Interviewer: The target is the IMS import disulfide relay-system CHCH-CHCH-like Cx9C domain-containing protein from Hanseniaspora.
Target sequence: MSQQYSNDQDNFLNDLISNEILKNCSKENMALQQCVSINQLYKTGNNGKCVDEHIKYNDCVKNIKSIQGIMNNCKNLLQNYQSCIMTKQQEYFNETDEKEKKQKQLDASKVCFKELNELRECSIKQLK
Starting nanobody, numbered straight along the chain: EVQLVESGGGLVQAGGSLRLSCVASGIDFFIARIAWYRQPPGNERDWVATIGLTRMKYADSVKGRFTVSRDNAKNTLYLQMNSLEPEDTATYYCWDEQFGIWGQGTLVTVSS

In silico complex, binder last:
Amino acid sequence: MSQQYSNDQDNFLNDLISNEILKNCSKENMALQQCVSINQLYKTGNNGKCVDEHIKYNDCVKNIKSIQGIMNNCKNLLQNYQSCIMTKQQEYFNETDEKEKKQKQLDASKVCFKELNELRECSIKQLK
Amino acid sequence: EVQLVESGGGLVQAGGSLRLSCVASGIDFFIARIAWYRQPPGNERDWVATIGLTRMKYADSVKGRFTVSRDNAKNTLYLQMNSLEPEDTATYYCWDEQFGIWGQGTLVTVSS
Repeated sequence: MSQQYSNDQDNFLNDLISNEILKNCSKENMALQQCVSINQLYKTGNNGKCVDEHIKYNDCVKNIKSIQGIMNNCKNLLQNYQSCIMTKQQEYFNETDEKEKKQKQLDASKVCFKELNELRECSIKQLK
Repeated sequence: EVQLVESGGGLVQAGGSLRLSCVASGIDFFIARIAWYRQPPGNERDWVATIGLTRMKYADSVKGRFTVSRDNAKNTLYLQMNSLEPEDTATYYCWDEQFGIWGQGTLVTVSS
């Protein structure tokens, strides 16, 4: 029950994808992150740097079968969840009570629970 | 070629709205994590919002006024800006958080 107040459940897919990349492409991920950091791309905006590292990273990630499965088999469920979250964010824009605004942000995974669960179940099946 | 291209900036009155677009090419859009940053005149770039696959995060200064969204079919990210204030005046950039790829920016000017 402690997890009902956490946003960790609504980040599950990003975490799942990151874990799969770390399992399958850790060297490519590290090389790219190091290149980005050394070249300070966060501030320079020089998109010509780290091109080889980007290519190797993208090639590795696109060959991860679990990620391919999510992209191919869970796409509509992802769209359903994203649409639900968009609707809840519009309700947030219309809310003037600060406590209600914080509650809606913290409860995003709860208010789209059906869509999140369907997406989670589909995504987990692709891991095996 | 890896590229992010912003558009939709312009001049708007305080209280008005704008929608910015960021079109991505040469990156795997499905797994991309794109952030919106802004650079007010004479200042460094400040984080505005981030959109991933399932999570959307916002800077405190824009919560309730700005919304990020994505259209995977068009490889496009959006920043919907409502209730604009003069302090929102900046060049807005989209940025691939994972790989440090910046767009060229689009200027937003909010007049009082």
Structures and outcomes alike come from a prediction model; no experiment has tested them. The first design makes three swaps to the start: F30Y, Y58L and F99N. Is it a weaker or stronger partner for the target?

Designer: Apparently neither; predicted binding is about the same, so the start stays the best design so far. In CDR1, F30 rests on the target's I70, M71 and L78, while Y30 keeps only M71. In CDR2, Y58 hydrogen-bonds to the target's Q89, and L58 has no steady contact. In CDR3, F99 leans on L32, H54 and Y57; N99 keeps H54 and adds a backbone hydrogen bond to it. The contacts look thinner, and they don't explain why the prediction holds steady.

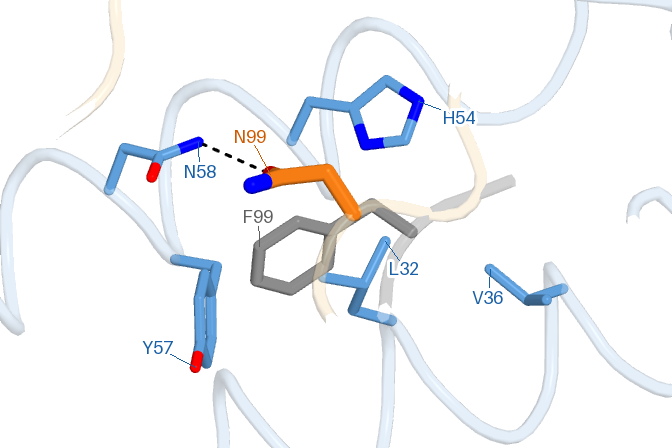
The F99N swap, with the old side chain in gray, the new one in orange and the target's L32, V36, H54, Y57 and N58 in blue. The close-ups each come from a single predicted structure, whose polar contacts are dashed; the text follows the consensus of the predictions, so the two can differ.

Interviewer: Next, L53Y, T54S and G100N on the start. Does this design retain, exceed or fall short of the best so far?

Designer: It falls far short, by prediction, and is dropped. In CDR2, L53 sits against the target's L13, with backbone hydrogen bonds to N14 and Q82. Beside it, T54's side chain bonds to D10's backbone and touches L13 and Y81. G100, in CDR3, only grazes L41 and N47. With the swaps, the model can't place the binder reliably, so there are no new contacts to read. The bulkier Y53 may crowd its spot, but the three swaps can't be separated.

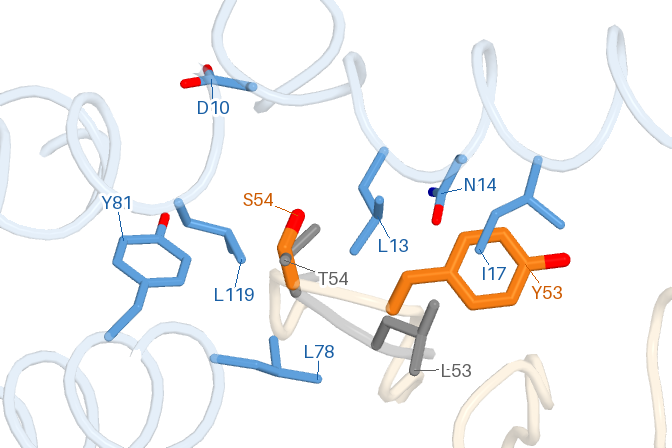
The T54S and L53Y swaps beside the target's D10, L13, N14, I17, L78, Y81 and L119.

Interviewer: Then G26D, G52Y, T54R and W95R, again on the start. Is binding tightened or loosened?

Designer: Loosened, and by a large margin in the model; the start stands. G26 and G52 merely brush the target's N58 and N14. T54 holds D10, L13 and Y81, and W95 in CDR3 lies against Y42. Again the swapped binder has no trustworthy placement. Three small residues become larger at once, so crowding is a plausible cause, though no single swap can be blamed.

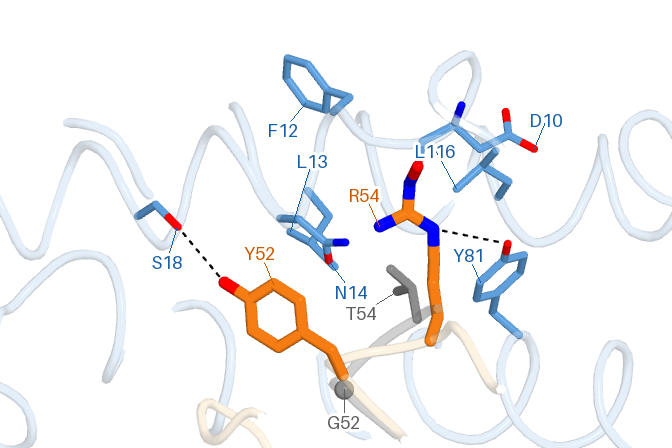
The T54R and G52Y swaps beside the target's D10, F12, L13, N14, S18, Y81 and L116.

Interviewer: R33S, L53Q, W95K and E97F come next, on the same start. Tighter or looser than the best so far?

Designer: Neither; the predicted affinity is about level, and nothing carries forward. Q53 still covers the target's L13, keeps a backbone bond to N14 and reaches Q82 with its side chain. K95 loses W95's contact with Y42. S33 grazes N14 where R33 had no steady contact, and F97 loses E97's light touch on Y42. Elsewhere, the binder's R55 gives up its salt bridge with D10 and F99 leaves H54, while I31 gains Y57 and T54 gains L116. Glutamine's polar end probably helps it stand in for leucine here.

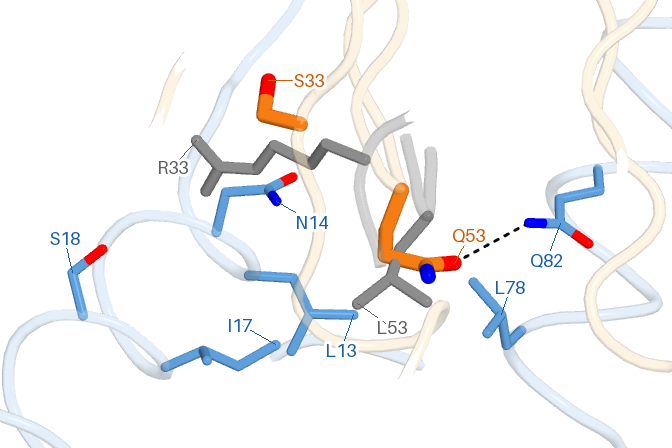
The L53Q and R33S swaps beside the target's L13, N14, I17, S18, L78 and Q82.

Interviewer: T54S alone, on the start. Is it something I'd regret ordering, binding-wise?

Designer: Probably; binding is predicted to get worse, so T54 stays. Threonine's hydrogen bond to D10's backbone and its contacts with the target's L13 and Y81 give way to light touches on D10, Y81 and I85. The binder also shifts: I31 gains M71 and F99 gains N58, but F30 loses I70 and F99 loses L32. Serine lacks threonine's methyl group, which may leave it less to hold on with in this pose.

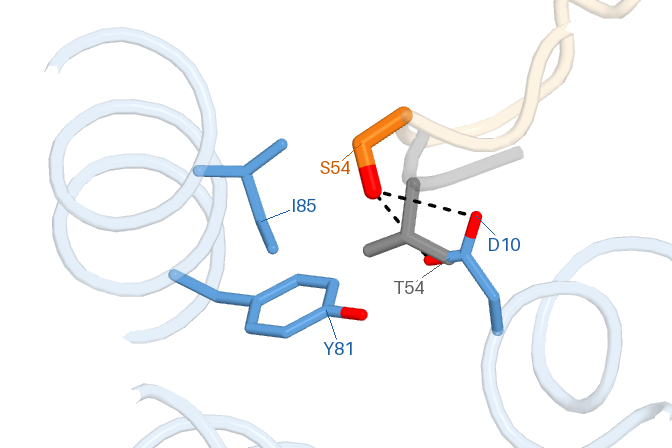
The T54S swap beside the target's D10, Y81 and I85, with the old binder laid onto the new pose.

Interviewer: Now G100R on the start. Weaker or stronger partner?

Designer: Stronger, the model suggests, and R100 carries forward. G100 only skims the target's L41 and N47. R100's side chain hydrogen-bonds to N29 and Q33 and lies along L32 and V36, while its backbone bonds to H54. Nearby, Q98 gains a backbone bond to Y57, and F99 trades L32 and H54 for N58. The likely reason is that a long side chain fills space glycine leaves empty.

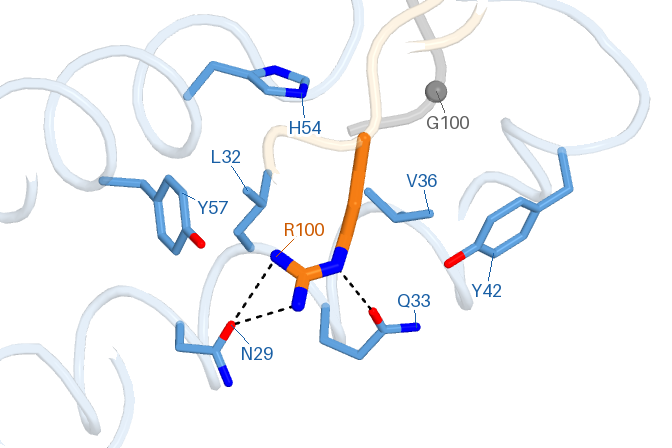
The G100R swap beside the target's N29, L32, Q33, V36, Y42, H54 and Y57.

Interviewer: With R100 in place, try L53I. Does it retain, exceed or fall short of the best so far?

Designer: It roughly retains the predicted binding, so L53 stays. I53 still covers the target's L13, adds contact with N14, and keeps the backbone bond to Q82 but not the one to N14. Leucine and isoleucine are equally greasy and equal in size, which probably explains the tie.

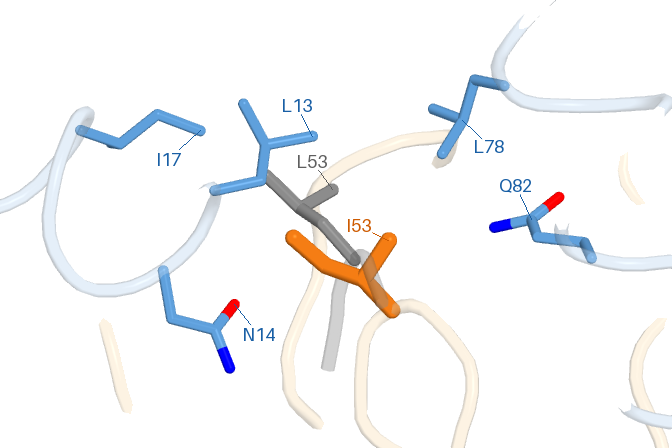
The L53I swap beside the target's L13, N14, I17, L78 and Q82.

Interviewer: And I27L, in CDR1, on that same R100 design. Tightened or loosened?

Designer: Seemingly neither; the prediction barely moves, and I27 stays. Neither I27 nor L27 makes steady contact with the target, so a swap between two similar greasy residues has little to alter.

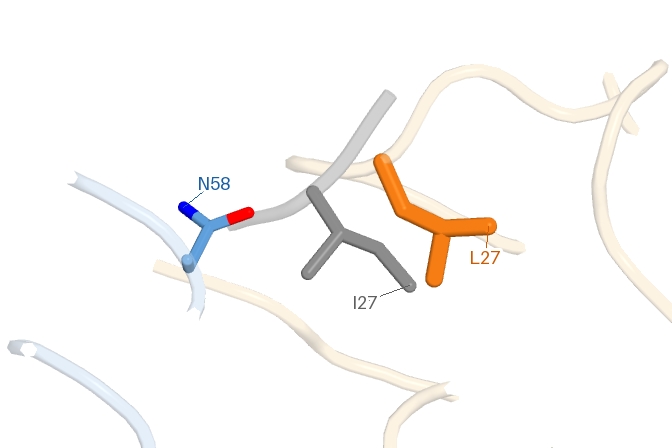
The I27L swap near the target's N58.

Interviewer: Next, D28R, Q98R and R100L together, on the R100 design. Tighter or looser?

Designer: Tighter, by prediction, and all three carry forward. R98's side chain hydrogen-bonds to the target's N14 and S18 and rests on I17 and I21; Q98 reached only I21. Both keep the backbone bond to Y57. L100 gives up R100's bonds to N29 and Q33 but still covers L32, Q33 and V36, with its backbone on H54. At position 28, a light touch on M71 becomes one on N58. The pose shifts: I27 gains K62 and M71, I101 gains H54, and T54 loses a backbone bond to Y81. Greasy leucine plausibly suits L32 and V36, but the gain belongs to the trio.

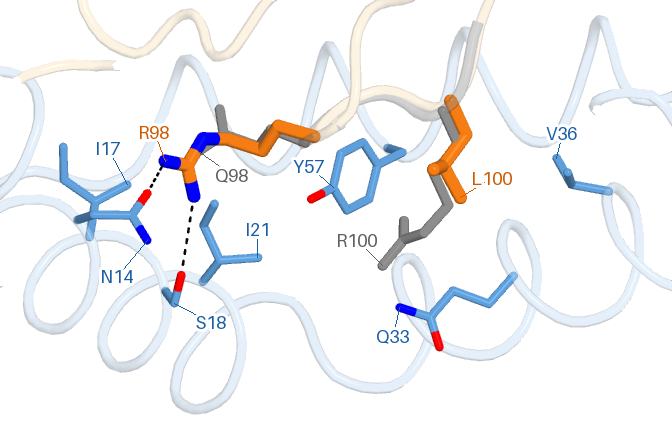
The R100L and Q98R swaps beside the target's N14, I17, S18, I21, Q33, V36 and Y57.

Interviewer: On that new best, F30M, L53I and T54S. Would I regret ordering it?

Designer: Not really; predicted binding is about unchanged, and none is kept. M30 gives up the target's I70 but holds M71, K75 and L78, touches Q79 and gains a backbone bond to Q82. I53 repeats L53's contacts. S54 keeps Y81 but loses the bond to D10. As the binder shifts, R28 reaches K62's backbone, I67 and M71, while I27 loses K62 and M71 and R98 loses its bond to Y57. Gains and losses seem to cancel.

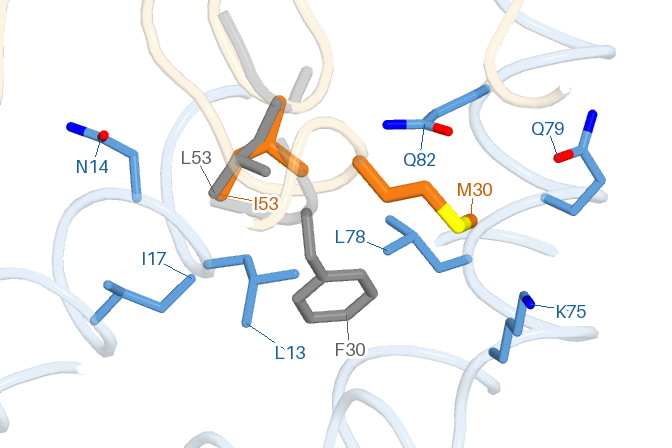
The F30M and L53I swaps beside the target's L13, N14, I17, K75, L78, Q79 and Q82.

Interviewer: G26D, I27E, F30W and L100H, on the same best. Weaker or stronger?

Designer: Much weaker, the model says, so it is set aside. H100 bonds to the target's Q33 and Y42 but loses L32, V36 and the backbone bond to H54. E27 drops K62 and only brushes M71. W30 keeps M71, K75 and L78 but not I70, and D26 grazes N58 instead of M71. R28 gains K62, while the binder's Y37 loses Y42. Polar histidine is probably a poorer match than leucine for L32 and V36, though four swaps share the blame.

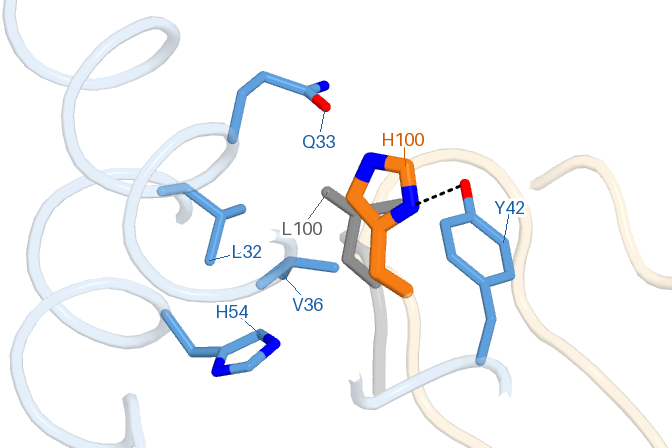
The L100H swap beside the target's L32, Q33, V36, Y42 and H54.

Interviewer: T54S alone again, now on the best design so far. Retains, exceeds or falls short?

Designer: It about retains the predicted binding, and T54 stays. Here S54 keeps a side-chain hydrogen bond to the target's D10 and its contact with Y81, unlike in the starting design. Serine shares threonine's hydroxyl, which is probably enough in this pose.

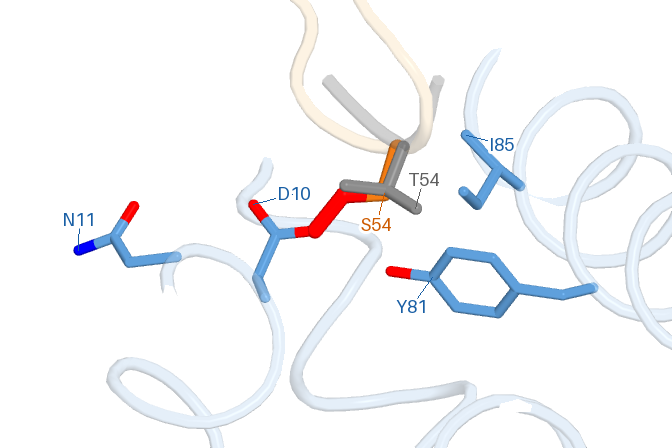
The T54S swap beside the target's D10, N11, Y81 and I85.

Interviewer: L53I alone, on this best. Tightened or loosened?

Designer: Neither, as far as the prediction shows, so L53 remains. I53 holds the target's L13 and the backbone bond to Q82, trading N14 for L78. As before, one greasy side chain seems to replace another of equal size.

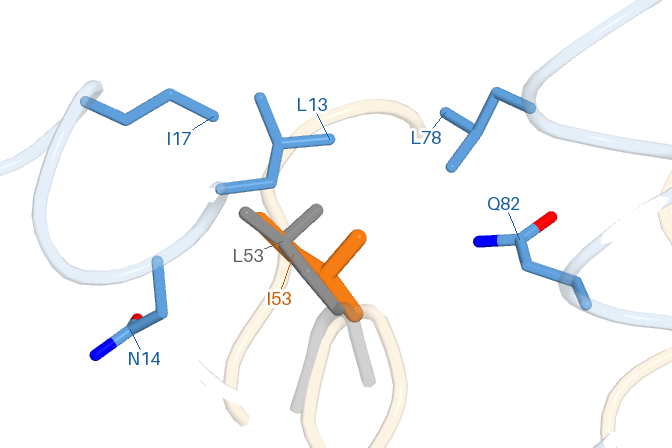
The L53I swap beside the target's L13, N14, I17, L78 and Q82.

Interviewer: F99H alone, on the same best. Tighter or looser?

Designer: Looser, by prediction, and F99 stays. H99 keeps the backbone bond to the target's H54 and its contacts with Y57 and N58, even adding a hydrogen bond to N58, but it loses V61. Elsewhere, I27 loses M71 and F30 loses K75. Histidine is more polar than phenylalanine, so it may suit greasy V61 less well.

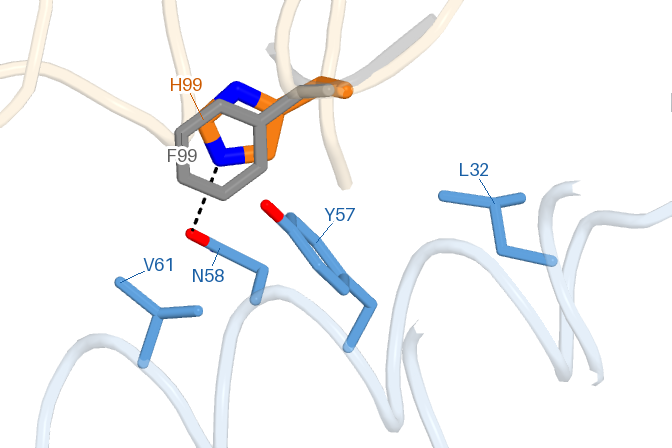
The F99H swap beside the target's L32, Y57, N58 and V61.

Interviewer: F99H again, with I31L, L53G and M56I. Would I regret ordering that?

Designer: Very likely; predicted binding is far worse, and nothing is kept. G53 keeps its backbone bond to the target's Q82 but loses L13 and N14. L31 holds I17 and adds M71; I56 holds Q89, adding M86 and a backbone bond to Q89. H99 loses V61 again. The pose shifts, with R28 gaining K62's backbone and M71, I27 losing both residues, and F30 losing I70. Glycine has no side chain to cover L13, a plausible part of the loss, but the swaps aren't separated.

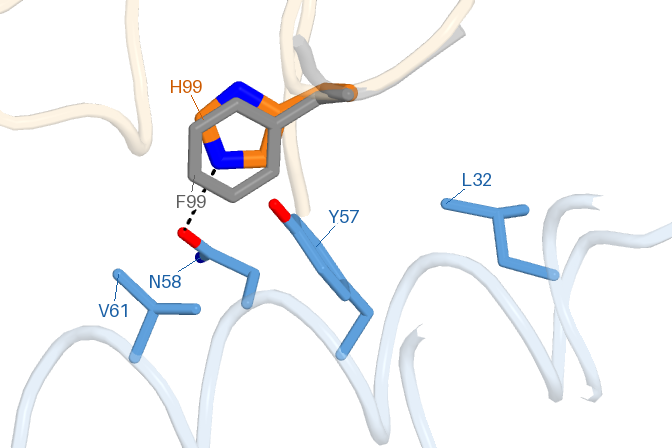
The F99H swap, in the design with I31L, L53G and M56I, beside the target's L32, Y57, N58 and V61.

Interviewer: F30M, L53I, T54S and F99H together, on the best so far. Weaker or stronger?

Designer: Stronger, according to the model, and all four carry forward. I53 and S54 both make backbone bonds to the target's D10. I53 also keeps Q82, L13 and N14; S54 adds a side-chain bond to D10 and touches Y81 and I85. M30 covers M71, K75, L78 and Q79, with a backbone bond to Q82. H99 keeps H54 and Y57 but loses N58 and V61. R28 now bonds to the backbones of V61 and K62, while I27 loses K62 and M71 and Y37 loses its bond to Y42. The added polar contacts at D10 may offset what H99 gives up. F99H alone looks worse and the other three alone look neutral, so the credit goes to the combination.

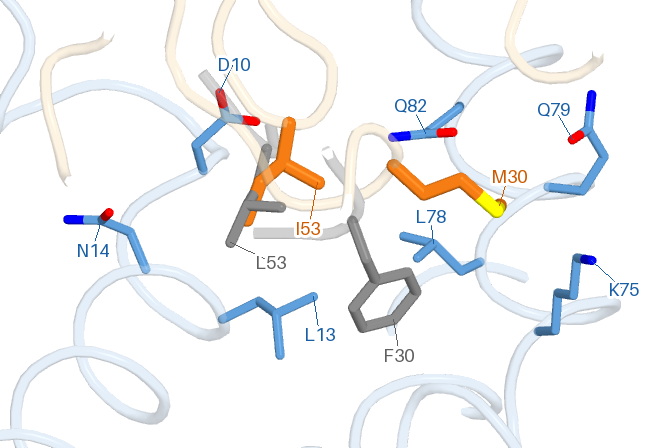
The F30M and L53I swaps beside the target's D10, L13, N14, K75, L78, Q79 and Q82.

Interviewer: Which design finishes as the best?

Designer: That last one, predicted to bind far better than the start. It carries D28R, F30M, L53I, T54S, Q98R, F99H and G100L.
Final sequence: EVQLVESGGGLVQAGGSLRLSCVASGIRFMIARIAWYRQPPGNERDWVATIGISRMKYADSVKGRFTVSRDNAKNTLYLQMNSLEPEDTATYYCWDERHLIWGQGTLVTVSS

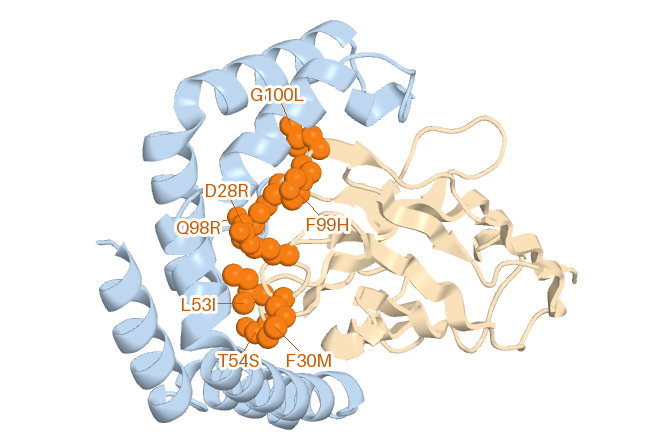
The whole final complex, target in pale blue and binder in pale orange, with the side chains that differ from the start as orange spheres.

Interviewer: So what does this target want from a binder?

Designer: The predictions favor a long side chain at 100, covering the target's L32 and V36. Arginine beats glycine there on its own, and leucine arrives in a winning trio; histidine and asparagine appear only in groups that do far worse. At 53, they favor leucine or isoleucine against L13. Glutamine passes in a group, while tyrosine and glycine sit in failing ones. At 54, a small hydroxyl residue near D10 suits, though serine's value depends on the pose.

Position 30 favors a greasy residue against M71 and L78, either phenylalanine or methionine. Arginine at 98 can reach N14, and at 28 the backbones of V61 and K62, but neither is tested alone. At 99, phenylalanine beats histidine when swapped alone, yet histidine belongs to the best combination. W95 touches Y42, but a group that replaces it with lysine holds level, so it may not be essential.

As for what to avoid, the predictions caution against bulk at 54, a bare glycine at 53 and aspartate at 26, each seen only in groups that fare far worse, so those warnings stay tentative.